# Fitting a Nanobody to a Mixed Surface on RimP

How do you grip a surface that is partly greasy and partly charged? Our site on the ribosome maturation factor RimP, from Cyclonatronum, sets tyrosine, leucine and isoleucine between acidic loops and basic strand residues. A binder must cover the nonpolar patch while compensating the polar groups it takes away from water.

Here is the target: MLQKDSQLDEIRSLITRNLTREDVFLVDLELKSSSGAPSLSVYIESDSGGIKLDDCALISRQVQTVIEAHEVLGDRFTLNVSSPGLDRPLKLQRQYYLNIGRKARVKHQAETEKGPEVVVTEGQLKQVDDDHIILQMQKKEAVIRFGHIIETKIIPSF

And here is the starting nanobody: QVQLQESGGGLVQPGGSLRLSCAASGSTISKYIMGWYRQPPGKQREWVATIFPDGDTRYADSVKGRFAISRDNAKNTVYLQMNDLKPEDTAVYYCNAYRAGRPSWGQGTQVTVSS

This is the structural model for those sequences.
Amino acid sequence: MLQKDSQLDEIRSLITRNLTREDVFLVDLELKSSSGAPSLSVYIESDSGGIKLDDCALISRQVQTVIEAHEVLGDRFTLNVSSPGLDRPLKLQRQYYLNIGRKARVKHQAETEKGPEVVVTEGQLKQVDDDHIILQMQKKEAVIRFGHIIETKIIPSF
Amino acid sequence: QVQLQESGGGLVQPGGSLRLSCAASGSTISKYIMGWYRQPPGKQREWVATIFPDGDTRYADSVKGRFAISRDNAKNTVYLQMNDLKPEDTAVYYCNAYRAGRPSWGQGTQVTVSS
């Protein structure tokens, strides 16, 4: 468990240091071990707009080269680079700004009349600051600190 | 680092129109997420509108249908067309540019809607 977490931290650092576009950032990693070779999934995002297929291909080659050069996954592994889908929860504060104006469902800690509880709040993502977000509900706003957020999902609009 | 200068604010009667401009320098804005925020008297700053590099636009419910954000990349300028202005639109309006995890803000321009 700790060895896998330490390995993922090393991989995250290697990828982050070797992303050359300032507007592209690593969102998440998944490492799956099976009876065969390890499989590494790399999720990336861009502040400038969506990640295009050509971008994923270029970044995949860069990540492949870096992982191989540092021998952190051995000789054989599979690598998948993509953007996250809307059904994946937001992981980083940097992702929130990309979703301003969209409807969000936020599970978070909140102070209630009965003391601290976990609640779910839905609203339009109206503001993203360094330490909190603001959701617009029908008649009021909810201010939610990032430190209290458990999970945020963007509610798709059709 | 991009620098932003708002202009076009002023005093207008209810039902009137104004166009705000945000001239950018130091970087081209074509790859930035650009936005307008406002701070009404005695209240916290609130989001108004955003335009993304791909041209997607989003609006706060209170201004939807009345305000339009646009971008002219050749002039390195973002606009906010404000129609059917109401007294509650009175605020200092700020331009915002976001890229690479870093926001930049202008100094603001005052809009006052009063009869």

Numbering runs sequentially along each chain, without an antibody scheme. Every structure and every effect on binding you will meet is computed rather than measured. Each round mutates the best design so far, which we call the incumbent.

## CDR2 and CDR3 around the nonpolar patch

We begin by changing binder Phe52 to Tyr and Arg58 to Phe, both in CDR2. Phe52 rests on target Leu98. Arg58 hydrogen-bonds to the backbone of target Leu98 and Ile100, and lies against target Gly101 and the like-charged Arg102.

The pair is predicted to be neutral, so the incumbent stays. Phe58 keeps the packing, Tyr52 now bonds to the target backbone from Leu98 to Ile100, and binder Asp56 gains a salt bridge to target Arg102. Binder Lys31 loses its backbone bond to target Ser48. Plausibly, the new hydroxyl takes over the arginine's job.

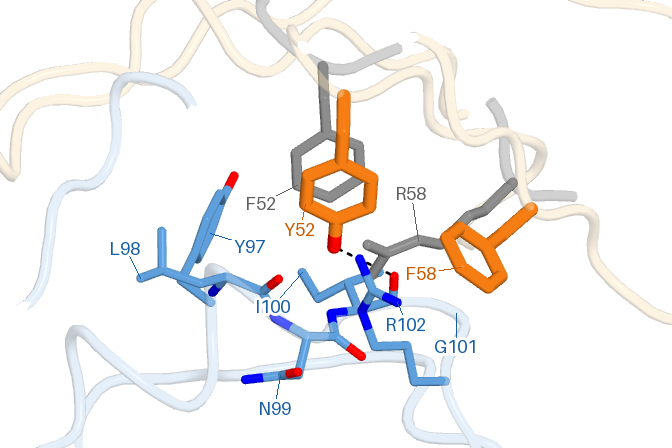
Binder Phe52 to Tyr and Arg58 to Phe beside target Tyr97 through Arg102, with old side chains gray, new ones orange and target residues blue. Dashes in these pictures mark polar contacts in a single prediction; the text follows the consensus of the predictions, so the two can differ.

Round two changes binder Tyr98 to Arg in CDR3, where the ring lies against target Asp47 and Tyr97. Predicted affinity is far lower, and no reliable binding arrangement emerges. Despite the nearby aspartate, a flexible, charged side chain may be a poor partner for the target's tyrosine.

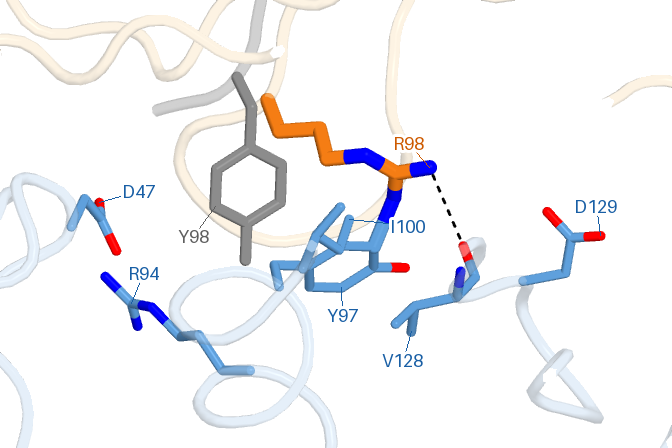
Binder Tyr98 to Arg, near target Asp47, Arg94 and Tyr97.

Next come binder Arg58 to Ile and Asn96 to Phe. Arg58 makes the backbone bonds we just saw, while Asn96, in CDR3, hydrogen-bonds to target Tyr97. Together they are expected to reduce affinity sharply, and the nanobody cannot be placed with confidence. Both replacements remove hydrogen-bonding groups, so either could be responsible.

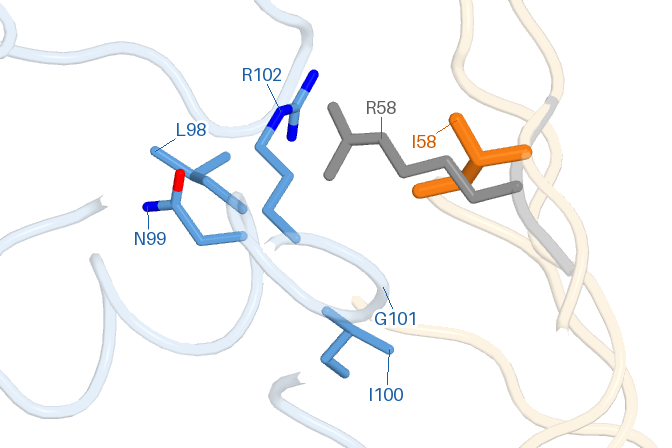
Binder Arg58 to Ile, beside target Leu98 through Arg102.

Round four takes binder Tyr59 to Val and Ala100 to Gln. Both old residues bond through their backbones, Tyr59 to target Gln124 and Ala100 to target Asp47, and the alanine also touches target Glu22. This is predicted to be strongly deleterious, with no dependable model of the complex. Side chains influence backbone shape, so either mutation might disturb those bonds.

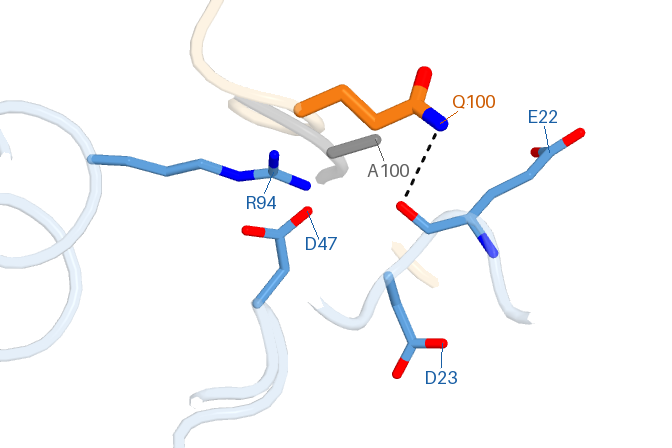
Binder Ala100 to Gln, near target Glu22, Asp23 and Asp47.

Now consider binder Phe52 to Leu alone, replacing the ring that sits on target Leu98. Predicted affinity is about the same, and the starting design remains the incumbent. Leu52 finds no lasting contact, and binder Lys31 again loses its bond to target Ser48. Apparently neither interaction is essential here.

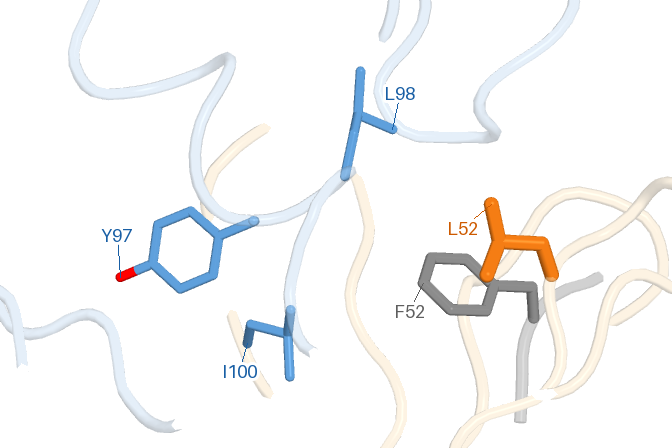
Binder Phe52 to Leu, with target Tyr97, Leu98 and Ile100.

## The acidic loops and their neighbours

Round six combines binder Asp54 to Gln with Arg99 to Phe. Asp54 has no consistent partner, and Arg99 only grazes target Asp23, Asp47 and Ser48.

Predicted affinity is higher, and both mutations carry forward. Phe99 lies against target Glu22 and Asp23, while Gln54 brushes target Ser48 and Gly49, though the binder's Lys31 bond is lost. Even acidic residues offer carbon atoms for a ring to cover, which may be worth more than a loosely held opposite charge. Removing the charge of Asp54 could also help.

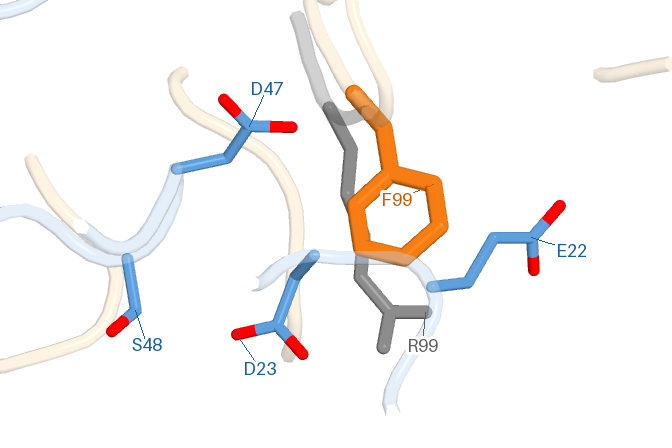
Binder Arg99 to Phe, among target Glu22, Asp23, Asp47 and Ser48.

On this new incumbent, round seven changes Asn96 to Gly and Ala100 to Val. The asparagine bonds to target Tyr97, and the alanine meets target Glu22 and Asp47. The combination is expected to reduce affinity greatly and yields no trustworthy complex. Glycine may loosen the loop as it gives up the bond, or branched valine may crowd the alanine's spot.

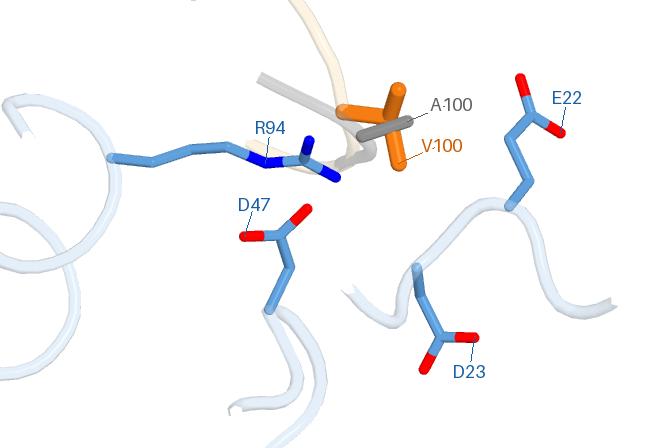
Binder Ala100 to Val, near target Glu22, Asp23 and Asp47.

Round eight takes binder Phe52 to Tyr and returns Phe99 to Arg. The first ring touches target Leu98, the second target Glu22 and Asp23. Predicted affinity is much lower, and the binding geometry is uncertain. Losing the Phe99 packing is a reasonable suspect, but Tyr52 might also compete with binder Arg58 for the same target backbone, a conflict absent in round one.

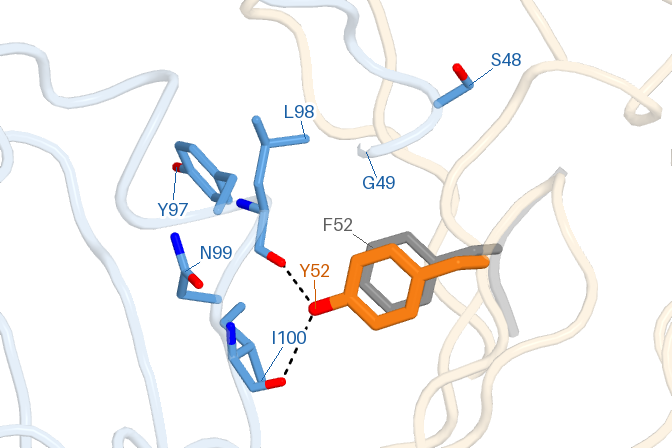
Binder Phe52 to Tyr, beside target Leu98, Asn99 and Ile100.

Then we have binder Tyr98 to Phe with Ala100 to Pro. Here Tyr98 leans on target Tyr97, while Ala100 touches target Glu22 and bonds to target Asp47. The pair is predicted to be highly deleterious, leaving no convincing placement. Proline restricts the backbone and lacks an amide hydrogen, which could break the Asp47 bond, although the missing tyrosine hydroxyl may contribute.

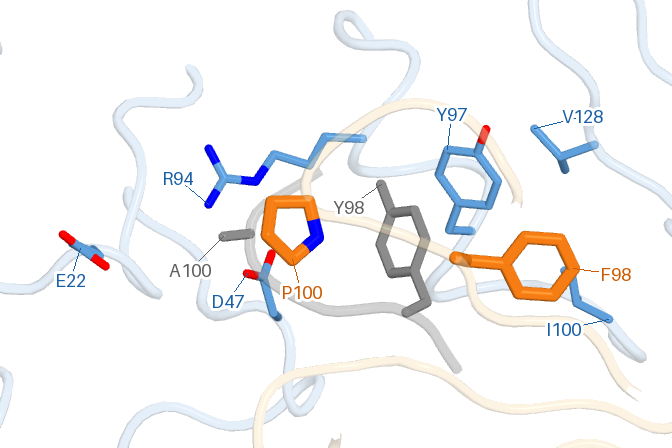
Binder Tyr98 to Phe and Ala100 to Pro, near target Glu22, Asp47 and Tyr97.

Round ten changes binder Gln54 to Thr, at a position in light contact with target Ser48 and Gly49. It is predicted to be neutral, so Gln54 stays. Threonine just reaches target Gly49, suggesting that round six's gain does not depend on glutamine specifically.

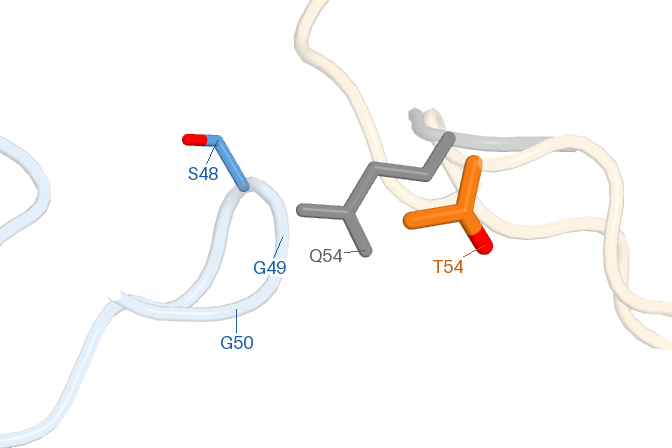
Binder Gln54 to Thr, beside target Ser48, Gly49 and Gly50.

## Around target Tyr97 and Arg102

In round eleven, the mutation is binder Asn96 to Pro, replacing a hydrogen-bond partner of target Tyr97. Predicted affinity is far lower, with no credible bound structure. This time position 96 is isolated, but the cause could be either the lost bond or a distorted base for CDR3.

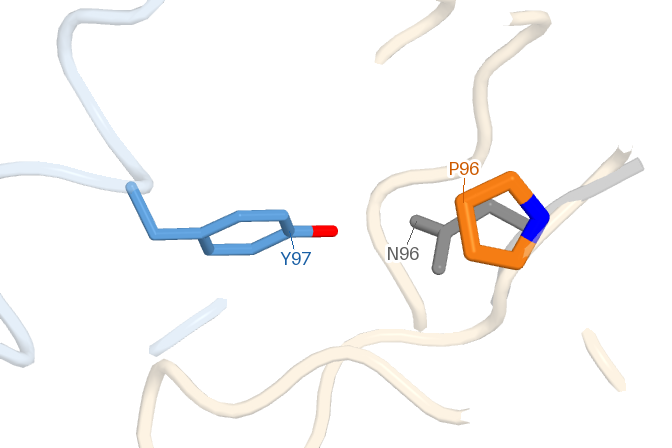
Binder Asn96 to Pro, next to target Tyr97.

Round twelve changes binder Asp56 to Glu, a CDR2 residue with no persistent target contact in the incumbent. The mutation is expected to enhance affinity, and it is kept. Glu56 makes glancing contact with target Arg102. The extra methylene probably brings opposite charges closer, though the model shows no established salt bridge.

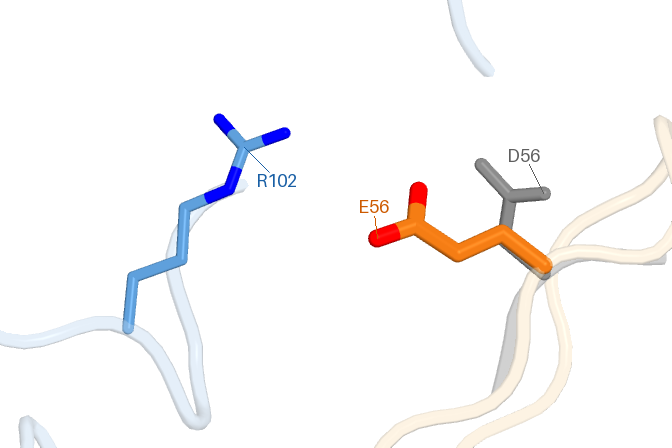
Binder Asp56 to Glu, next to target Arg102.

Round thirteen pairs binder Asn96 to Ser with Tyr98 to Glu. Both old residues engage target Tyr97, and Tyr98 also touches target Asp47. The result is predicted to be severely deleterious. The nanobody sits differently, with Glu98 forming a salt bridge to target Arg145 and Ser96 lacking a steady partner. Repulsion from target Asp47 may help displace it. Notice that a new salt bridge need not mean a better interface.

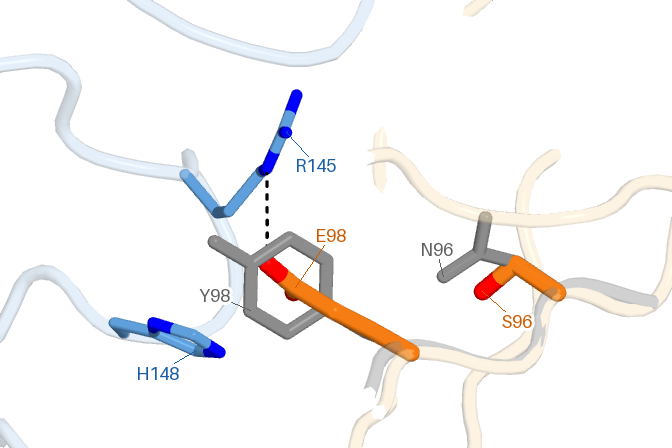
Binder Tyr98 to Glu and Asn96 to Ser near target Arg145 and His148, with the old binder superimposed on the new pose.

Round fourteen takes binder Tyr98 to Leu, again replacing the ring against target Asp47 and Tyr97. Predicted affinity is lower. Leu98 still meets target Tyr97 but no longer Asp47, and binder Tyr37 and Asn96 both lose their hydrogen bonds to that tyrosine. Leucine's shape may unsettle the polar contacts around it.

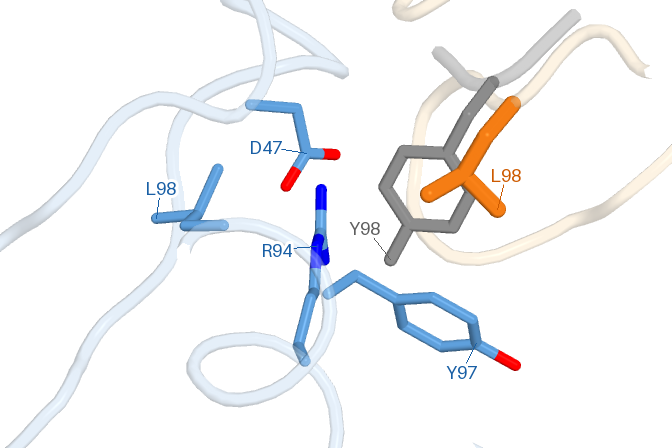
Binder Tyr98 to Leu, among target Asp47, Arg94, Tyr97 and Leu98.

Round fifteen combines binder Thr57 to Ile with Tyr98 to Val. Thr57 has no regular target contact, while Tyr98 still lies against target Asp47 and Tyr97.

The pair is predicted to be beneficial, and both mutations join the incumbent. Val98 rests on target Tyr97, and Ile57 has no stable partner. Binder Ile33 loses contact with target Asp47, binder Tyr37 its bond to target Tyr97, and binder Glu46 its salt bridge to target Lys126. These contacts do not explain the gain. Compact valine may spare the Asn96 bond that leucine disrupts, or Ile57 may steady CDR2; we cannot separate the two.

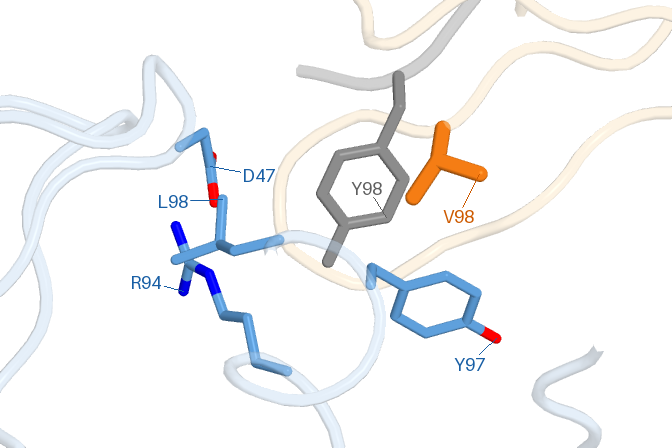
Binder Tyr98 to Val, among target Asp47, Arg94, Tyr97 and Leu98.

## The interface as a whole

That incumbent is the overall best, with predicted affinity far higher than at the start and a confidently modelled interface. It carries Asp54 to Gln, Asp56 to Glu, Thr57 to Ile, Tyr98 to Val and Arg99 to Phe.

Its sequence is: QVQLQESGGGLVQPGGSLRLSCAASGSTISKYIMGWYRQPPGKQREWVATIFPQGEIRYADSVKGRFAISRDNAKNTVYLQMNDLKPEDTAVYYCNAVFAGRPSWGQGTQVTVSS

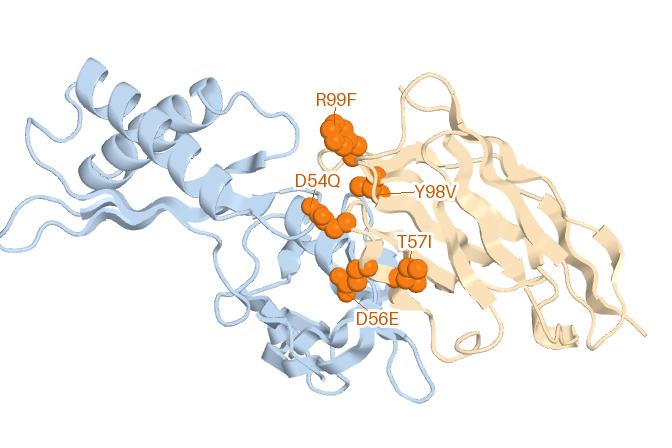
The whole final complex, with the target pale blue, the binder pale orange and side chains that differ from the start as orange spheres.

So what does this target want? The predictions favor nonpolar cover across the middle: binder Ile33 and Val98 on target Tyr97, and framework Trp47 across target Ile100, Gly101, Gln124 and Lys126. Binder Phe52 covers target Leu98, although leucine is tolerated in its place.

Around that patch, they favor a hydrogen-bond donor for the backbone of target Leu98 and Ile100, here binder Arg58, and the longer acid at binder position 56, near target Arg102. At the acidic loops, binder Phe99 supplies a ring for target Glu22 and Asp23, binder Arg102 a positive charge for Glu22, and small Ala100 a backbone bond to target Asp47. Binder Gln54 bonds to target Ser48, though threonine does about as well when tried.

Finally, the predictions argue against charge at binder position 98, and even among nonpolar residues there, leucine fares poorly while valine succeeds alongside Ile57. They also favor leaving binder Asn96 and Ala100 alone. Every variant altering either has much lower predicted affinity, although most carry a second mutation and the Asn96 bond is not among the final model's contacts.